# Editing a minibinder against a Verrucomicrobiota lipoprotein

The target was a lipoprotein from Verrucomicrobiota, or possibly one domain of it: MRFAFLLSLAAFVFTGCAGYHIGPVQPKFMEGIHKIAIPTFRNDTLEPRVETILATTVINQFQQDGTYQIVDEKDADAILEGTLDVLQRNPARSVRGNVLLTKEYTLNVRCRFKLTKKSTGVIVDQRVVTGTTSFYATGSDSVSQDVNQDERQAVPLAAADMAVQLVSQYAEGW

The starting binder: QSLEERLERIEEFMRKLQHSMRRLERMMRQLNEVEPGSQMGYYLRRLLQMQIRRFIQEIRQKVRNFLASL

Co-folded model of the target and the binder:
């Protein structure tokens, strides 16, 4: 029993050691970038304060990932600028009749990003990332009010989904 | 392309795949750590499940694309 467990652990370590290299995994455009500054995001939507949730969520996700250090602009190798472009809910399923019951919605958060290398002033990457989550709303007679309350609870989740995708794209060059 | 170039592409792909597998393990651990019994916990669990399924589909597609490119 102990020998078989140790053999399995050794096999896992062996396969991991060959692939454990931060440099070969990250995208080439991130070469030389270790410290990132993330200033406040722009908000091109009508929904106030969502850009603050997005920026905080992105910073937290970078810190959880650990590939890059988040610092002030003066200490950064690159500056990541973000813009909240779209915040939109859509029905996930049709509701028949007088909307007597809970309706499922999809919340989409779309952000534009620009990564600029501080030493050269060169834009090394531009991309669009969309975070998605689902939520349920009730209140068939006051749809906009009930959906807005449930949407506020879903915004952090959509932001987290966007942040996971963004950080993965900068930490893993597939 | 030469045999050496093909082997280098395979090695690079395997490194990226191994890294992605470790990330998947971390996501599975996060899912197991979600506290049950709250509305936010319910939504977080559904989000993590969606993220894991999407990540698996992305890995499958990257493997297919890589094999087709050999």
């Amino acid at each position: 029993m102990r020998f078989a467990f140790l053999l399995s652990l050794a096999a896992f370590v062996f396969t991991g050691c060959a692939g454990y290299h931060i440099g070969p995994v990250q995208p080439k455009f991130m070469e030389g970038i270790h410290k990132i500054a993330i200033p406040t995001f722009r908000n091109d939507t009508l929904e106030p304060r969502v850009e603050t949730i997005l920026a905080t969520t992105v910073i937290n996700q970078f810190q959880q990932d650990g590939t890059y250090q988040i610092v002030d602009e003066k200490d950064a190798d690159a500056i990541l600028e973000g813009t909240l472009d779209v915040l939109q809910r859509n029905p996930a399923r049709s509701v028949r009749g007088n909307v007597l019951l809970t309706k499922e919605y999809t919340l989409n958060v779309r952000c534009r990003f620009k990564l600029t290398k501080k030493s050269t002033g060169v834009i090394v990457d531009q991309r669009v990332v969309t975070g998605t989550t689902s939520f349920y709303a009730t209140g068939s007679d006051s749809v906009s009010q009930d959906v807005n309350q449930d949407e506020r609870q879903a915004v952090p989740l959509a932001a987290a989904d966007m942040a996971v995708q963004l950080v993965s794209q900068y930490a893993e060059g597939w | 392309q030469s045999l050496e170039e093909r082997l280098e592409r395979i090695e690079e792909f395997m490194r990226k795949l191994q890294h992605s597998m470790r990330r998947l393990e971390r996501m599975m651990r996060q899912l197991n750590e979600v506290e049950p019994g709250s509305q936010m916990g319910y939504y977080l669990r559904r989000l993590l499940q969606m993220q894991i399924r999407r990540f698996i589909q992305e890995i499958r597609q990257k493997v297919r694309n890589f094999l087709a490119s050999l």

Every structure and outcome here is a computed prediction, with no experimental check behind it.

## Around the target's D161 and G16

The predicted verdict on Q51N, in the binder's second helix, was much weaker binding. Q51 had hydrogen-bonded to the target's D161, whereas the mutant found no reliable binding pose. Asparagine carries the same amide on a side chain one carbon shorter, so reach may have mattered.

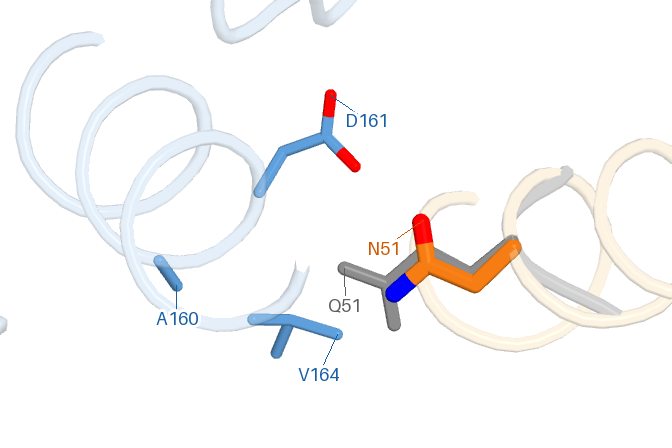
Q51N laid onto the baseline's pose near A160, D161 and V164, with the old side chain gray, the new one orange and target residues blue. Throughout, dashed lines are the polar contacts of just the one model drawn; the description keeps to bonds found in a majority of the models.

Against the baseline, still the starting design, Q18D came out about equal in predicted binding. Q18, in the first helix, had only grazed the target's G16, and the aspartate made no lasting contact. There was probably little to lose, and the edit was not kept.

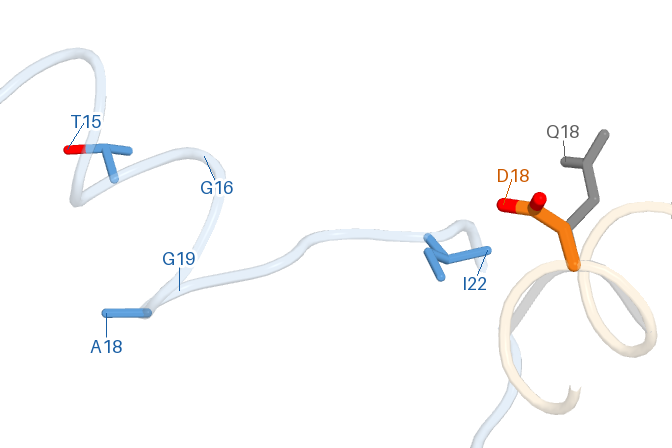
Q18D near the target's T15, G16 and I22.

## The second helix and the target's D150 to D161

With Q39R, predicted affinity rose sharply. Q39 had just brushed the target's Q153, but the long, positive arginine formed a salt bridge with the target's D150. That new charge pair likely drove the gain, though contacts also shifted elsewhere, with the binder's H19 gaining hydrogen bonds to the target's D65 and T67. This mutant became the baseline.

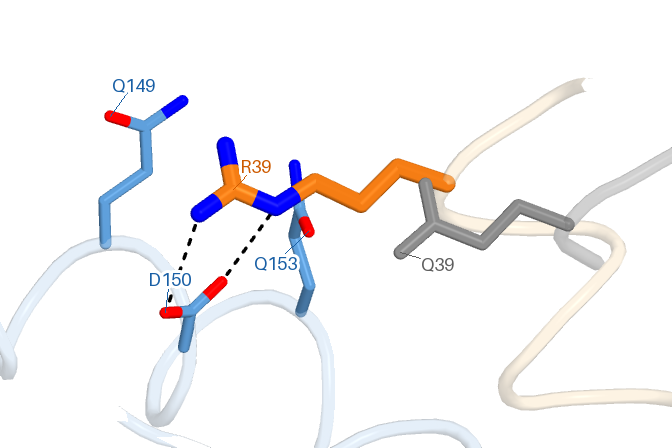
Q39R beside the target's Q149, D150 and Q153.

When the binder took on Y43M, the result was a loss of predicted binding. Y43 had packed against the target's F135 and hydrogen-bonded to the backbone of its Y136. Methionine touched F135, A154 and L157 but had no hydroxyl for that bond. The extra greasy contact apparently could not replace a rigid ring with a polar tip, and Y43 stayed.

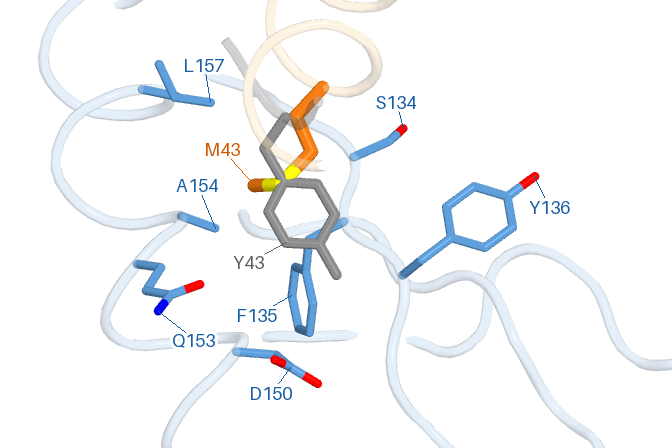
Y43M among the target's F135, Y136, A154 and L157.

L47F pushed modelled binding far down. L47 had rested on the target's L157 and D161, and phenylalanine kept both while adding A160. Across the interface, however, the binder's H19 lost its hydrogen bonds to the target's T67 and E172. The bulky ring may have nudged the whole binder out of position, so leucine remained.

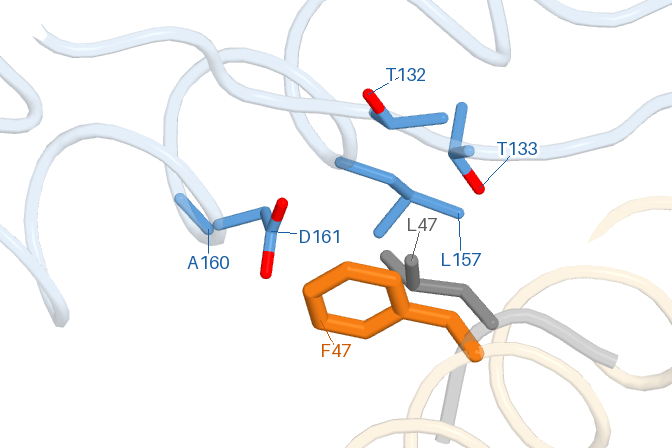
L47F against the target's L157, A160 and D161.

For M50I, the computed verdict was far poorer binding. M50 had made only glancing contact with the target's T132 and D161, yet the mutant had no convincing pose. Such light contacts did not explain the loss, though isoleucine, which branches close to the backbone, may have fitted less easily than flexible methionine. The edit was dropped.

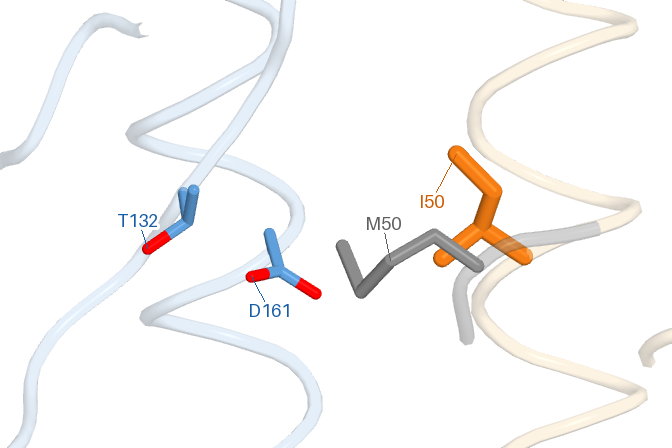
M50I near the target's T132 and D161.

## Either side of the target's E172

Set against the baseline, H19Y was predicted to bind better. H19, in the first helix, had hydrogen-bonded to the target's D65, T67 and E172. Tyrosine kept only the T67 bond, but packed on V25 and A171 as well as E172. The gain could have come from broader packing or simply from removing a histidine that suited the site poorly. H19Y joined Q39R in the baseline.

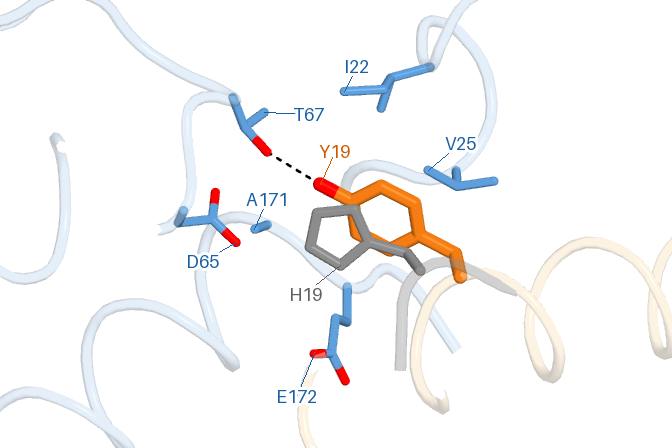
H19Y among the target's V25, D65, T67, A171 and E172.

Expected affinity increased with F55K. F55, in the second helix, had made no consistent contact with the target, while lysine formed a salt bridge with the target's E172. The binder's R23 also gained a salt bridge with the target's D65. Positive charge seemed to suit this acidic patch, and the edit was carried forward.

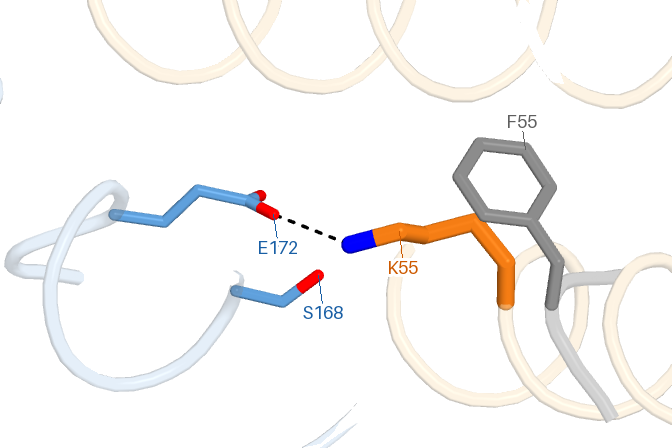
F55K beside the target's S168 and E172.

## Along the target's L157 to Q165

Giving the binder L44Q brought no real change in predicted binding. Leucine and glutamine both only skimmed the target's L157, suggesting that this second-helix position did not need a hydrophobic side chain. The baseline kept L44.

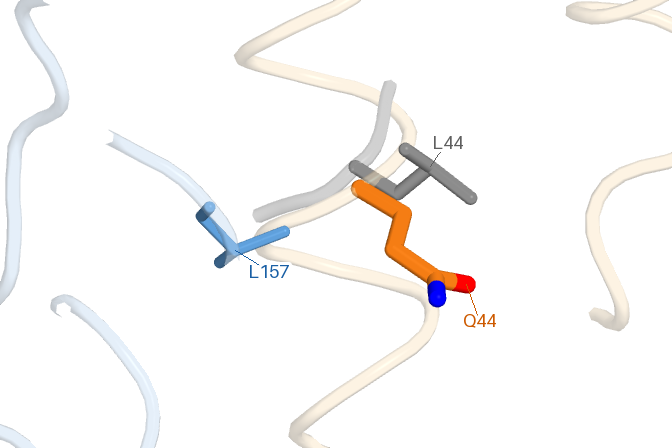
L44Q near the target's L157.

R54K sent modelled binding steeply downward. R54 had formed a salt bridge with the target's D161 and packed on its Q165. Lysine kept the bridge but lost the packing, and the binder's Q51 lost its own hydrogen bond to D161. Charge alone was apparently not enough: arginine's broad, flat tip may have held this cluster together. R54 stayed.

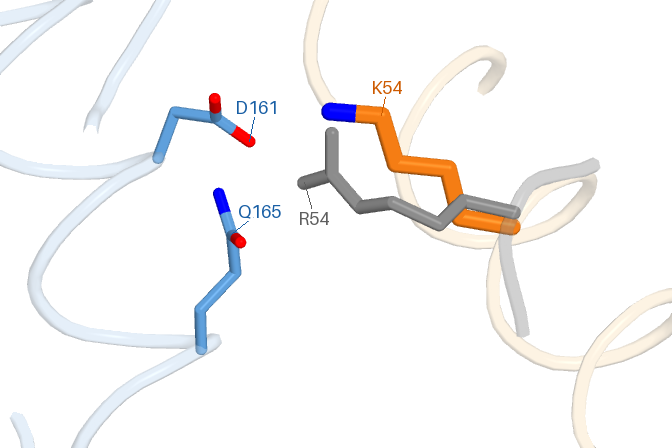
R54K beside the target's D161 and Q165.

## The target's V25 and C-terminal tail

The predicted verdict on Y19P was that binding held steady. Proline gave up tyrosine's packing and hydrogen bond, making only faint contact with the target's V25 and E172. Meanwhile the binder's R23 took over bonding to the target's T67, and its S20 bonded to the target's W174. Those may have compensated, but the tyrosine's own contacts did not look essential. With no gain, Y19 remained.

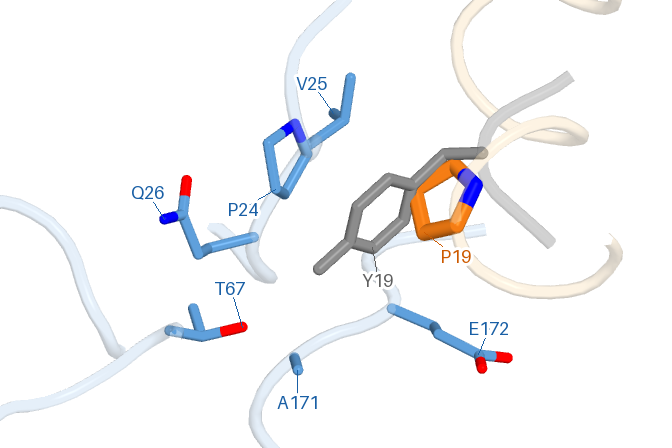
Y19P near the target's V25, T67, A171 and E172.

Compared with the baseline, K62D was far worse in computed binding. K62, late in the second helix, had packed on the target's final residue, W174, and hydrogen-bonded to its backbone. Aspartate kept some packing but could not donate that bond, and the binder's L17 lost touch with W174 too. A negative charge was probably unwelcome near the chain's terminal carboxylate, and the edit was discarded.

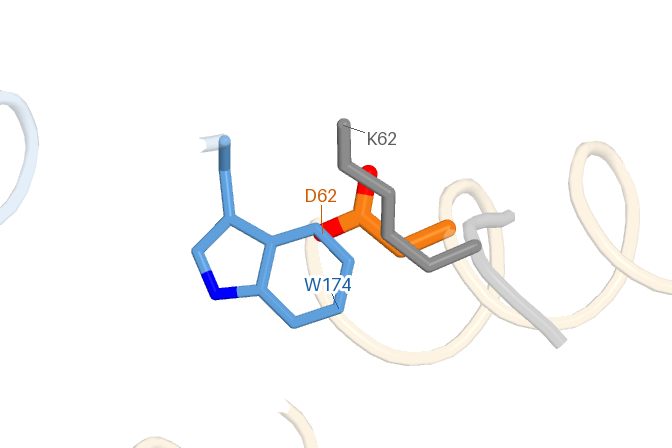
K62D beside the target's W174.

## The second helix from the target's L157 to E172

With L44I, expected affinity stayed put. Isoleucine grazed the target's L157 just as leucine had, and no other contacts changed. Branching seemed to matter little this far out, and L44 was retained.

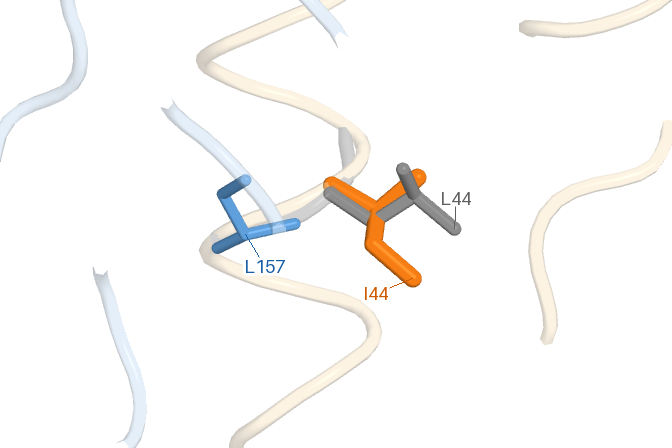
L44I near the target's L157.

Making Q51N again, now on the baseline carrying Q39R, H19Y and F55K, produced a large loss of predicted binding. This time asparagine kept both of glutamine's contacts, a hydrogen bond to the target's D161 and packing on its V164. However, the binder's Y43 lost its packing on the target's F135 and its bond to the Y136 backbone. The shorter side chain may have reached D161 only by shifting the helix, which would also fit the earlier result. Q51 stayed.

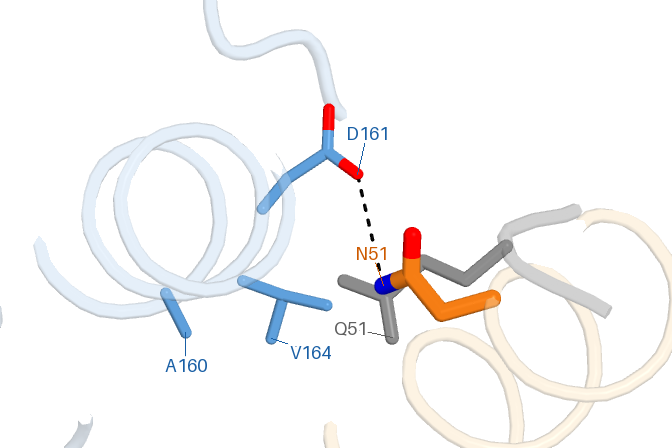
Q51N beside the target's A160, D161 and V164.

K55M drove modelled binding down a long way. Methionine is about as long as lysine but uncharged, and the salt bridge with the target's E172 vanished with nothing in its place. The binder's L17 and S20 also stopped packing on the target's W174. This pointed to charge rather than length as lysine's contribution, and K55 was kept.

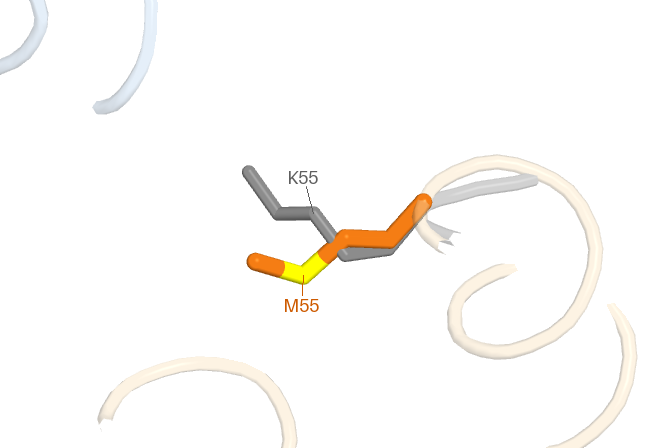
K55M with the old binder laid onto the new pose, and no target residue close enough to be drawn.

For L44K, the computed verdict was essentially unchanged binding. Lysine, too, only brushed the target's L157, and new contacts between the binder's Y43 and the target's D150 brought no clear benefit. Position 44 had now tolerated hydrophobic, polar and positive side chains, and the baseline stood.

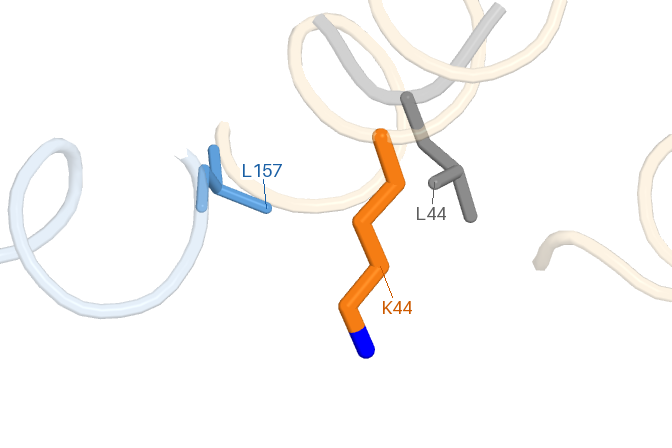
L44K near the target's L157.

Next to the baseline, K55D came out far weaker in predicted binding. The salt bridge with the target's E172 was lost, aspartate found no stable partner, and the binder's L17 and S20 again lost their packing on the target's W174. Repulsion from E172 may have contributed, but neutral methionine had also fared badly, so the missing positive charge was the simpler explanation. The edit was not adopted.

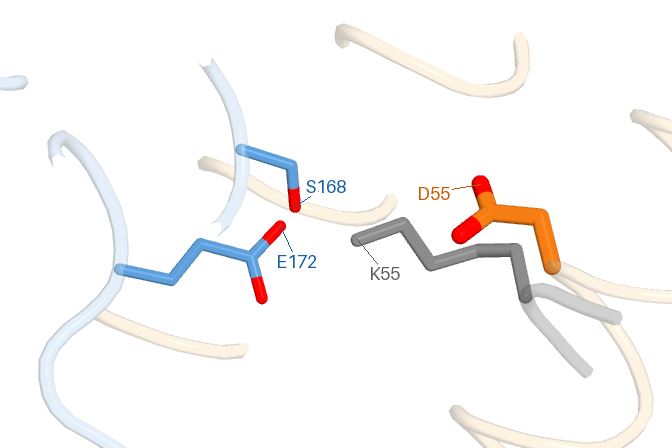
K55D near the target's S168 and E172.

## What this target wants from a binder

The best design combined Q39R, H19Y and F55K. It was predicted to bind far better than the start, with a confidently modelled interface.

Its sequence: QSLEERLERIEEFMRKLQYSMRRLERMMRQLNEVEPGSRMGYYLRRLLQMQIRRKIQEIRQKVRNFLASL

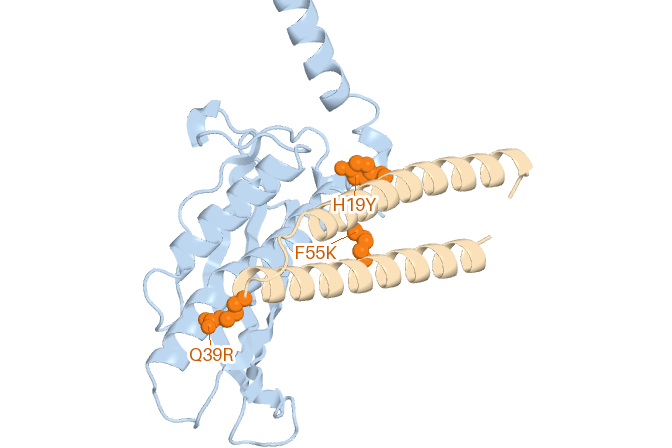
The final complex, with the target pale blue, the binder pale orange and the side chains at edits Q39R, H19Y and F55K as orange spheres.

The predictions favored long, positive side chains facing the target's acidic residues: binder R39 at D150, R54 at D161 and K55 at E172. They also favored K62 against the target's terminal W174. The binder's R23, R26 and R46 formed further salt bridges, though they were never edited. Neither were its F13, K16, L17, S20 and I59, which packed around W174.

Along the second helix, the predictions favored exact shapes: tyrosine at binder position 43 against the target's F135 and Y136, leucine at 47 against L157, methionine at 50, and glutamine at 51 reaching D161. At position 19, tyrosine was preferred to histidine, although proline did about as well. Positions 18 and 44 accepted the edits tried, without benefit.

The predictions argued against removing the positive charge at 55, placing an acid at 62, adding bulk at 47 or trading the ring at 43 for methionine. Even mild-looking swaps near the target's D161, namely M50I, Q51N and R54K, carried large predicted costs.